# Substitutions in a minibinder against eukaryotic translation initiation factor 6

The starting design was a 94-residue minibinder with four helices, modelled against eukaryotic translation initiation factor 6 (eIF6).

Target sequence: MAVRASFENNNELGCFAKLTNAYCLVAIGGSENFYSVFEGELFGTIPVVHASIAGCRIIGRMCVGNRHGLLVPSSTTDQELQHIRNSLPDSVRIQRVEERLSALGNVTTCNDYVALVHPDLDRETEEILADVLKVEVFRQTVADQVLVGSYCVFSNQGGIVHPKTSIEDQDELSSLLQVPLVAGTVNRGSEVIGAGMVVNDWCAFCGLDTTSTELSVIESIFKLNEAQPSTIATNMRDSLIDSLA

Starting design: SPSKREREFARYVIERMSDEDIVLMVEFMQKYFKELMKEVKKVPEEEEEEVTAKFLDKVFEIMKELMGEDKAKAFIVVFEIRFRRSMKQIKASQ

The predicted pose of the binder on its target:
């Protein structure tokens, strides 16, 4: 299901949240309405962790992760890291990374199998991504833009790329990612999709300005309304049991 | 707070529930989380515990009718644990 939310009147939910199939991080300092939307939609499925990274609330641009792991900048405090560690499943590896280019969430993006990265990403960062997130890493652009985490969002089911991405480039990216792609927008025509929304295999969050057409595209391409009862139920059962430890 | 014995019982029930009942339980947990959040926002912080307890009593009776007593007990144990963690995080974030 795709739902609309706002972080203190800011529609760029990809800046204030990081959503995976195993956990969700949300920024501290938001309103109860913001937290009610995330907690309400994810309650009983995956943990929702309220966090900051290096004292900053733009956690979605500060980190990159999937069900296997989470990479945070080296400036993440020990207190922030311990809080995140204590809140996430033991199976999620958490590691600090020093990347010189830009915020991790802008220069990288991934699902559980594949990462796209800035062409000039440090080789060490590429190796850590592959090891911790268990992904195959591809150096790419999206619509000739190097900040792939800003202009592309994908799950294990589908993805959205910058609207100026050529059909040829969409086909190539779809082949690398092994998911269907669509060129599109969020938040009423924004091309900065990675900053505008977060998604996993069954849920998406986007800003309040997102149109009904944009929501329909998101629900369709990410297959958010398709039933997978046995897989979903197994994850839900495990999550409920984990609460009881 | 749920006791160790109550948590062990809830685990026993949840492990043996059908997939369909697990999905239904989580759907109701999400519904009642949203409703309880609305109720606690209406009152001062010192009254939140009483409002929560009364709400859980009502939800227990509803869930007992829908899924039976054992599943309703398991529901309340998990729901209370998760709700209190969420509230603690929300307050710490502000």
């Amino acid at each position: 299901m795709a739902v609309r939310a706002s972080f203190e009147n800011n529609n760029e939910l990809g800046c204030f949240a990081k959503l995976t199939n195993a956990y969700c991080l949300v920024a501290i300092g938001g309103s109860e309405n913001f937290y009610s939307v995330f907690e309400g939609e994810l309650f009983g499925t995956i943990p929702v962790v309220h966090a900051s990274i290096a004292g900053c609330r733009i956690i979605g641009r500060m980190c990159v992760g999937n069900r296997h792991g989470l990479l945070v900048p080296s400036s993440t405090t020990d207190q922030e890291l311990q809080h995140i560690r204590n809140s996430l499943p033991d199976s999620v590896r958490i590691q600090r990374v020093e990347e010189r280019l830009s915020a991790l969430g802008n220069v990288t993006t991934c699902n559980d199998y594949v990462a796209l990265v800035h062409p000039d990403l440090d080789r060490e960062t590429e190796e850590i991504l592959a090891d911790v997130l268990k992904v195959e890493v591809f150096r790419q652009t999206v619509a000739d833009q190097v900040l792939v985490g800003s202009y592309c969002v994908f799950s294990n089911q589908g993805g959205i790329v910058h609207p100026k991405t050529s059909i040829e480039d969409q086909d190539e990216l779809s082949s690398l990612l092994q998911v269907p792609l669509v060129a599109g927008t969020v938040n009423r025509g924004s091309e900065v999709i990675g900053a505008g929304m977060v998604v996993n295999d069954w849920c998406a969050f986007c800003g309040l300005d997102t149109t009904s057409t944009e929501l329909s595209v998101i629900e369709s391409i990410f297959k958010l309304n398709e039933a997978q009862p046995s897989t979903i139920a197994t994850n839900m059962r495990d999550s409920l049991i984990d609460s009881l430890a | 707070s749920p006791s160790k014995r109550e948590r062990e019982f809830a685990r026993y029930v949840i492990e043996r529930m059908s997939d369909e009942d697990i999905v239904l339980m989580v759907e109701f947990m999400q519904k009642y989380f949203k409703e309880l959040m609305k109720e606690v926002k209406k009152v001062p912080e010192e009254e939140e515990e009483e409002v929560t307890a009364k709400f859980l009593d009502k939800v227990f009776e509803i869930m007992k009718e829908l899924m039976g007593e054992d599943k309703a007990k398991a529901f309340i144990v998990v729901f209370e644990i998760r709700f209190r963690r969420s509230m603690k995080q929300i307050k710490a974030s502000q």

All structures and binding outcomes described here were computed, not measured.

Helix 1 of the binder and the beginning of helix 2 lay against a helix near the target's C-terminus, covering target M236, L240, I241 and L244. Beside this nonpolar patch, binder D19 formed a salt bridge with target R237. Binder M29, Q30, F33, F79 and R82 gathered around target F43, and the end of helix 4 reached a target strand at V48 and H50.

Each candidate was built from the best design up to that point, called the working design, and compared with it. Substitutions always refer to the binder.

## E49D

With E49D in place, the complex was predicted to hold about as before. Position 49 lay in helix 3, where neither glutamate nor the shorter aspartate kept in touch with the target. The substitution preserved the charge and was not carried forward.

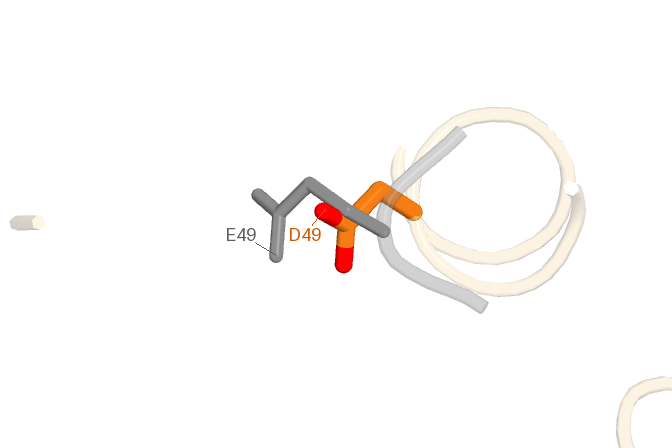
E49D, with the old side chain gray and the new one orange; target residues, blue in close-ups, are too distant to appear here. These views use one predicted model apiece and draw its polar contacts as dashes; some don't hold up in repeat predictions, and the text doesn't count them.

## V78S/Q89V/Q94R

With V78S/Q89V/Q94R, predicted binding came out weaker than for the working design. In helix 4, binder Q89 had hydrogen-bonded to the backbone of target V48 and H50. Valine, whose side chain has no polar group, merely rested against H50, and binder S93 lost its hydrogen bonds to target G29 and H50.

Serine at 78 largely gave up valine's contact with target L244. At the binder's tip, R94 gained a salt bridge with target E32, which apparently could not offset these losses.

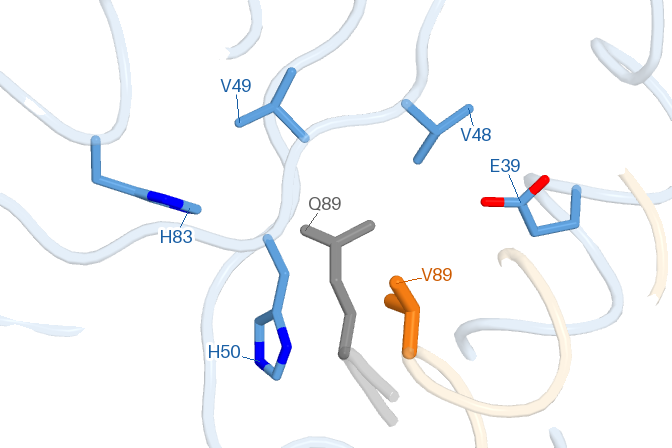
Q89V beside target E39, V48, V49 and H50.

## R7K/Q89H

The computed verdict on R7K/Q89H was strongly detrimental. In helix 1, lysine touched target L244 as arginine had. Histidine at 89 lay against target H50 but lacked glutamine's hydrogen bonds to the strand backbone. Their loss seemed the likelier cause, although the substitutions were not tested separately.

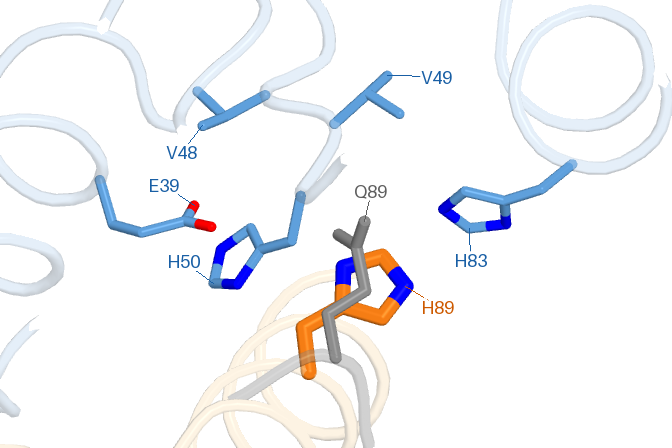
Q89H with target E39, V48, V49 and H50.

## K34R/K41N

In the K34R/K41N candidate, the binder's modelled hold on the target was weaker. Both helix 2 substitutions looked reasonable locally. R34 kept the salt bridge with target E41 and added a hydrogen bond to the backbone of target G40, while position 41 switched its hydrogen bond from target N33 to E32.

Elsewhere, binder R82 exchanged its hydrogen bonds to target S239 for a salt bridge with target E39, and binder F33 lost touch with target G40. These mixed changes did not clearly explain the decline.

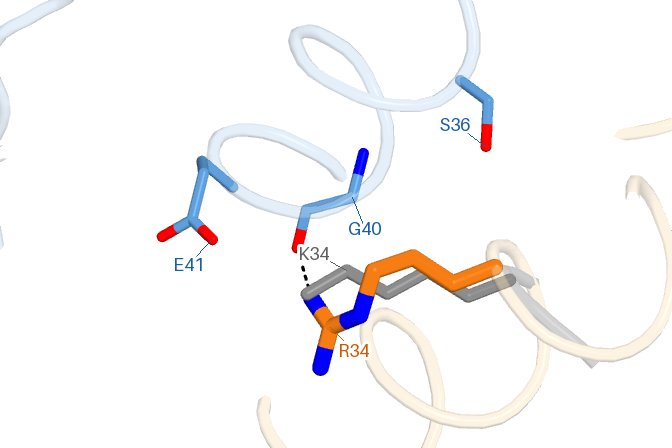
K34R near target S36, G40 and E41.

## V26M/F33W/F83I

Owing to V26M/F33W/F83I, the complex was predicted to weaken. In helix 2, methionine at 26 reached target T45 but lost L240, and tryptophan at 33 kept target E39 and F43 but lost G40. Position 83 in helix 4 only grazed target F43 with either side chain. Binder V23 also parted from target A233, suggesting that the larger residues disturbed the seating of helix 2.

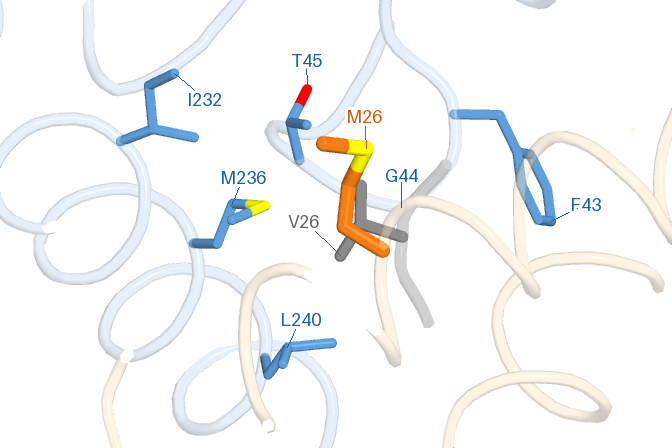
V26M among target G44, T45, M236 and L240.

## Q30M/K41E

With Q30M/K41E, computed binding fell below that of the working design. Binder Q30, in helix 2, had hydrogen-bonded to the backbone of target E41 and F43, whereas methionine only leaned on E41. Glutamate at binder position 41 lost the hydrogen bond to target N33 and brought a negative charge near target E32. Lost hydrogen bonding, repulsion or both could have been responsible.

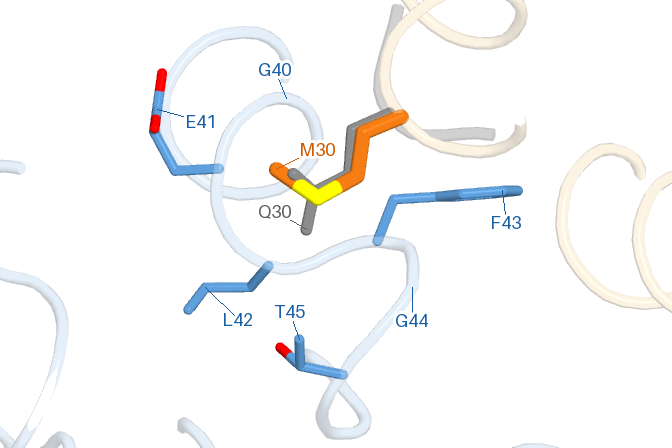
Q30M alongside the target segment from G40 to T45.

## K41S/V78T/Q89R

The prediction for K41S/V78T/Q89R was favorable. Arginine at 89 retained hydrogen bonding to target V48 and H50 and added a salt bridge with target E39. Its long, positively charged side chain plausibly suited a site with an acid next to exposed backbone.

Threonine at 78 touched target L240 in place of L244, and serine at 41 gave up the bond to target N33. Elsewhere, binder R7 gained a hydrogen bond to the backbone of target L244, and binder E15 and M37 met target I241 and E32, respectively. No single substitution could be credited, and all three entered the working design.

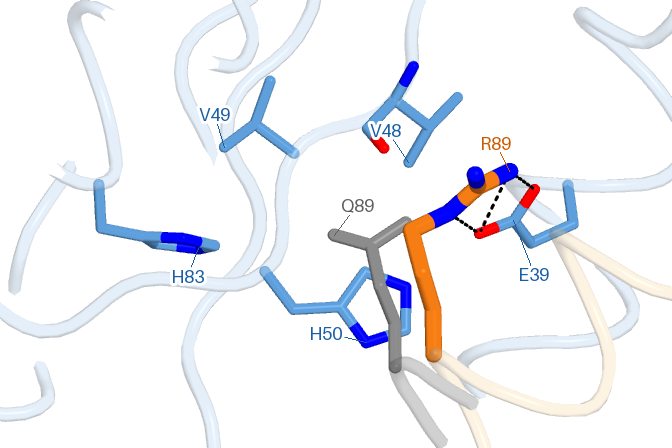
Q89R next to target E39, V48, V49 and H50.

## R89L

In the R89L candidate, the binder's predicted hold was far weaker. Leucine lost the salt bridge with target E39 and the hydrogen bonds to the strand, and scarcely reached target H50. Binder R7, R85 and I90 also lost contacts. This single substitution showed that position 89 mattered, and it agreed with the valine and histidine candidates in suggesting that the site rewarded a long hydrogen-bond donor.

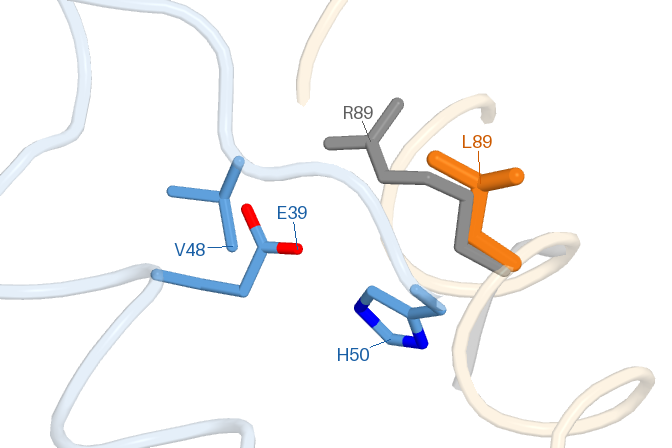
R89L with target E39, V48 and H50.

## D19E/I22V/T78W

Owing to D19E/I22V/T78W, the modelled complex weakened greatly. Early in helix 2, E19 kept the salt bridge with target R237 but left A233, while V22 kept isoleucine's partners, target M236 and R237.

Tryptophan at 78 spread across target F43, G44, L240, S243 and L244. Meanwhile, binder R7 lost its packing against target L244, and binder R82 its hydrogen bonds to target S239. The bulky ring may have gained its contacts at its neighbors' expense, although its effect was not isolated.

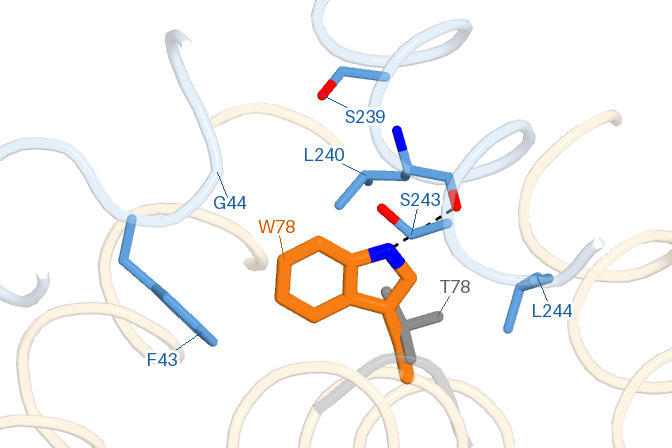
T78W among target F43, G44, L240, S243 and L244.

## I22V/V26P/Q30R

With I22V/V26P/Q30R, predicted binding came out far weaker than for the working design. V22 again kept its partners, but proline at 26 traded target L240 for T45. Arginine at 30 lay along target G40, E41 and F43 without glutamine's hydrogen bonds to the backbone. Proline lacks the amide hydrogen that a helix uses, so distortion of helix 2 may have compounded that loss.

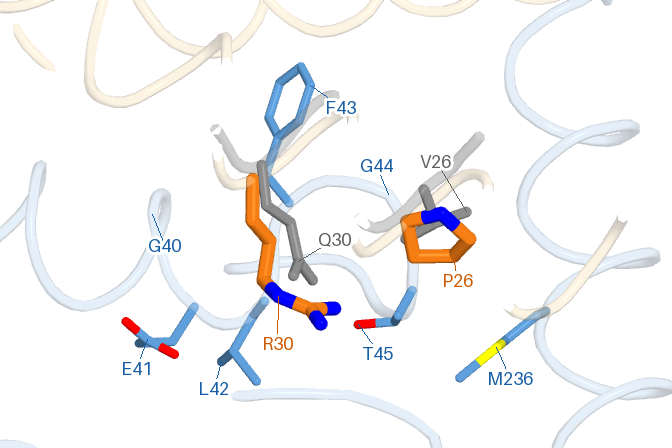
Q30R and V26P with target G40 through T45 and M236.

## M17E/K54A

The computed verdict on M17E/K54A was beneficial. Position 17, in the loop after helix 1, hydrogen-bonded to target R237 through its own backbone both before and after. Position 54 in helix 3 made no lasting contact in either form, and the only gain was between binder R82 and target L240.

The contacts explained little here. A more negative binder might have complemented target R237, but that remained conjecture. Both substitutions were carried forward.

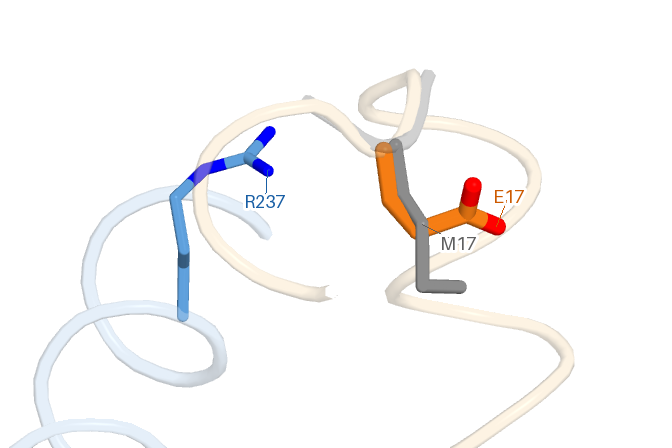
M17E beside target R237.

## S86V

In the S86V candidate, the binder's expected hold was essentially unchanged. Serine in helix 4 had hydrogen-bonded to target E39, whereas valine nestled against target E39 and F43, and binder I90 lost contact with E39. Nonpolar contact seemed roughly to repay the lost bond. The working design kept S86.

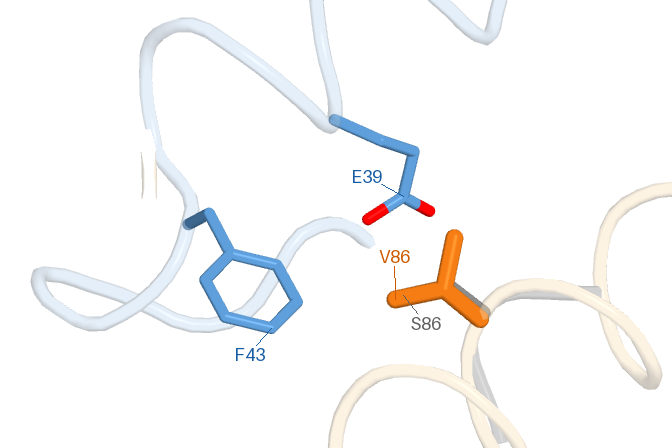
S86V with target E39 and F43.

## R7T/A10V/D19E

Owing to R7T/A10V/D19E, the complex was predicted to weaken sharply, and the binder could not be placed reliably. In the working design, R7 and A10 of helix 1 had met target L244, and D19 had paired with target R237. Shortening residue 7 or enlarging residue 10 could have spoiled that fit. D19E had now appeared in two much poorer candidates, but never alone, so its share was unknown.

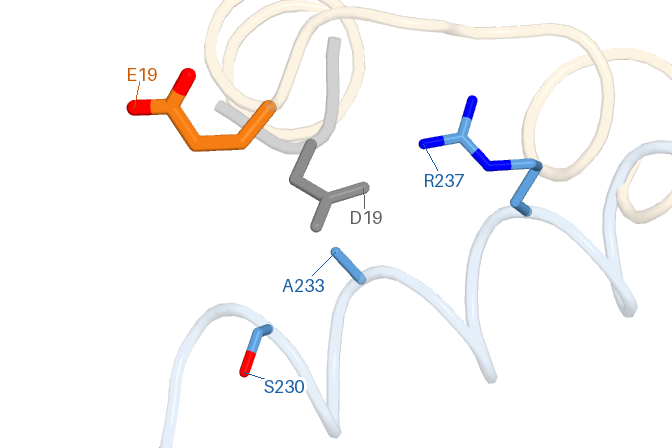
D19E, laid onto the earlier design's pose, near target S230, A233 and R237.

## R82M

With R82M, predicted binding came out stronger than for the working design. Arginine in helix 4 had touched target F43, L240 and S243 and hydrogen-bonded to S239 and S243. Methionine kept the packing without the hydrogen bonds. Binder F33, T78 and Q94 gained contacts with target S36, L244 and E32, respectively.

Burying a charge is costly, so a flexible nonpolar side chain probably suited the surface of target F43 and L240 better. R82M joined the working design.

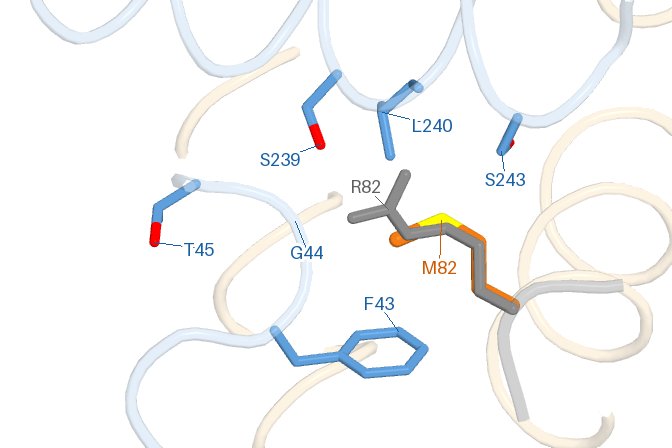
R82M among target F43, S239, L240 and S243.

## R11W/E15L

The prediction for R11W/E15L was severely detrimental, with no trustworthy bound arrangement. Both original helix 1 residues had rested against target I241. More hydrophobic replacements might seem apt beside an isoleucine, but long charged side chains can offer nonpolar stems while their tips remain in water. Losing that arrangement was one possible cause, which could not be checked without reliable new contacts.

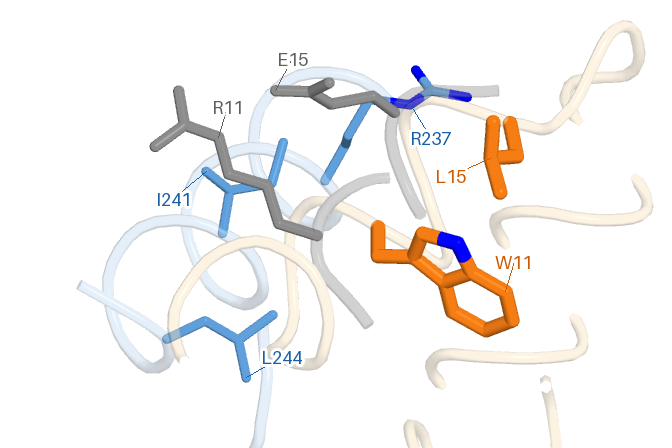
R11W and E15L, laid onto the earlier design's pose, with target R237, I241 and L244.

## S18Q/M29I/F33K

In the S18Q/M29I/F33K candidate, the modelled hold was far weaker and the binder's position uncertain. Loop residue S18 had only brushed target R237. In helix 2, however, M29 had covered target F43 and L240, and F33 had lain across target S36, E39, G40 and F43. A branched residue at 29 and a charge at 33 may have disrupted the nonpolar cluster around target F43.

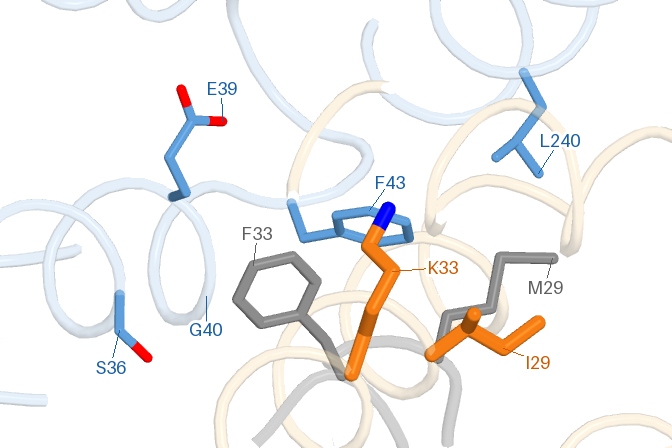
M29I and F33K, laid onto the earlier design's pose, with target S36, E39, G40, F43 and L240.

## S86K

After S86K, the complex was predicted to remain about as stable as before. Lysine replaced serine's hydrogen bond to target E39 with a salt bridge and touched target F43, while binder R85 lost its packing against target S243. Binder R89 already paired with target E39, so another positive charge may have added little. S86 was retained.

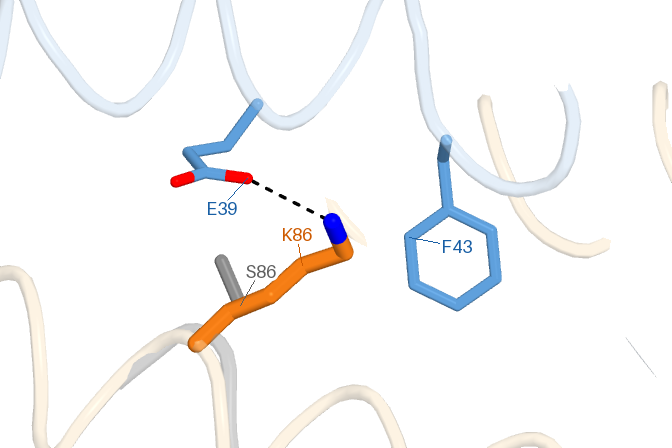
S86K beside target E39 and F43.

## The final design

The best design carried M17E/K41S/K54A/V78T/R82M/Q89R. Its predicted binding was far better than that of the starting design, and its interface was modelled with confidence.

Final design: SPSKREREFARYVIERESDEDIVLMVEFMQKYFKELMKEVSKVPEEEEEEVTAAFLDKVFEIMKELMGEDKAKAFIVTFEIMFRRSMKRIKASQ

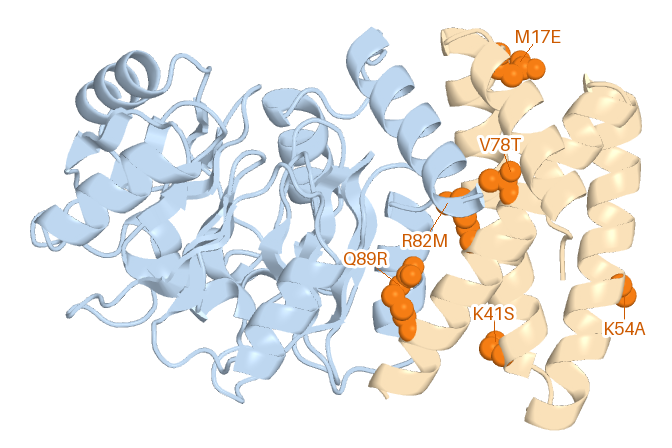
The final complex, with the target pale blue, the binder pale orange and the side chains that differ from the start as orange spheres.

## What the predictions favored

The predictions favored nonpolar coverage of target F43, M236 and L240, supplied by binder I22, V26, M29, F33, F79 and M82. At 82, methionine outperformed arginine despite giving up hydrogen bonds. Helix 1 extended the coverage to target I241 and L244 through R7, A10, R11, I14 and E15.

Around this patch, the favored designs kept well-placed polar groups: binder R89 between target E39 and H50, binder Q30 against the backbone of target E41 and F43, and binder D19 and K34 paired with target R237 and E41, respectively. Of these, only R89 was tested alone. Binder position 86 accepted serine, valine or lysine, and position 49 either acid.

The clearest thing to avoid was leucine at 89. Evidence from combined substitutions also argued against valine or histidine there, replacing Q30, placing proline or methionine at 26, putting tryptophan or lysine at 33, crowding 78 with tryptophan, bringing an acid near target E32, and remodelling the contact face of helix 1.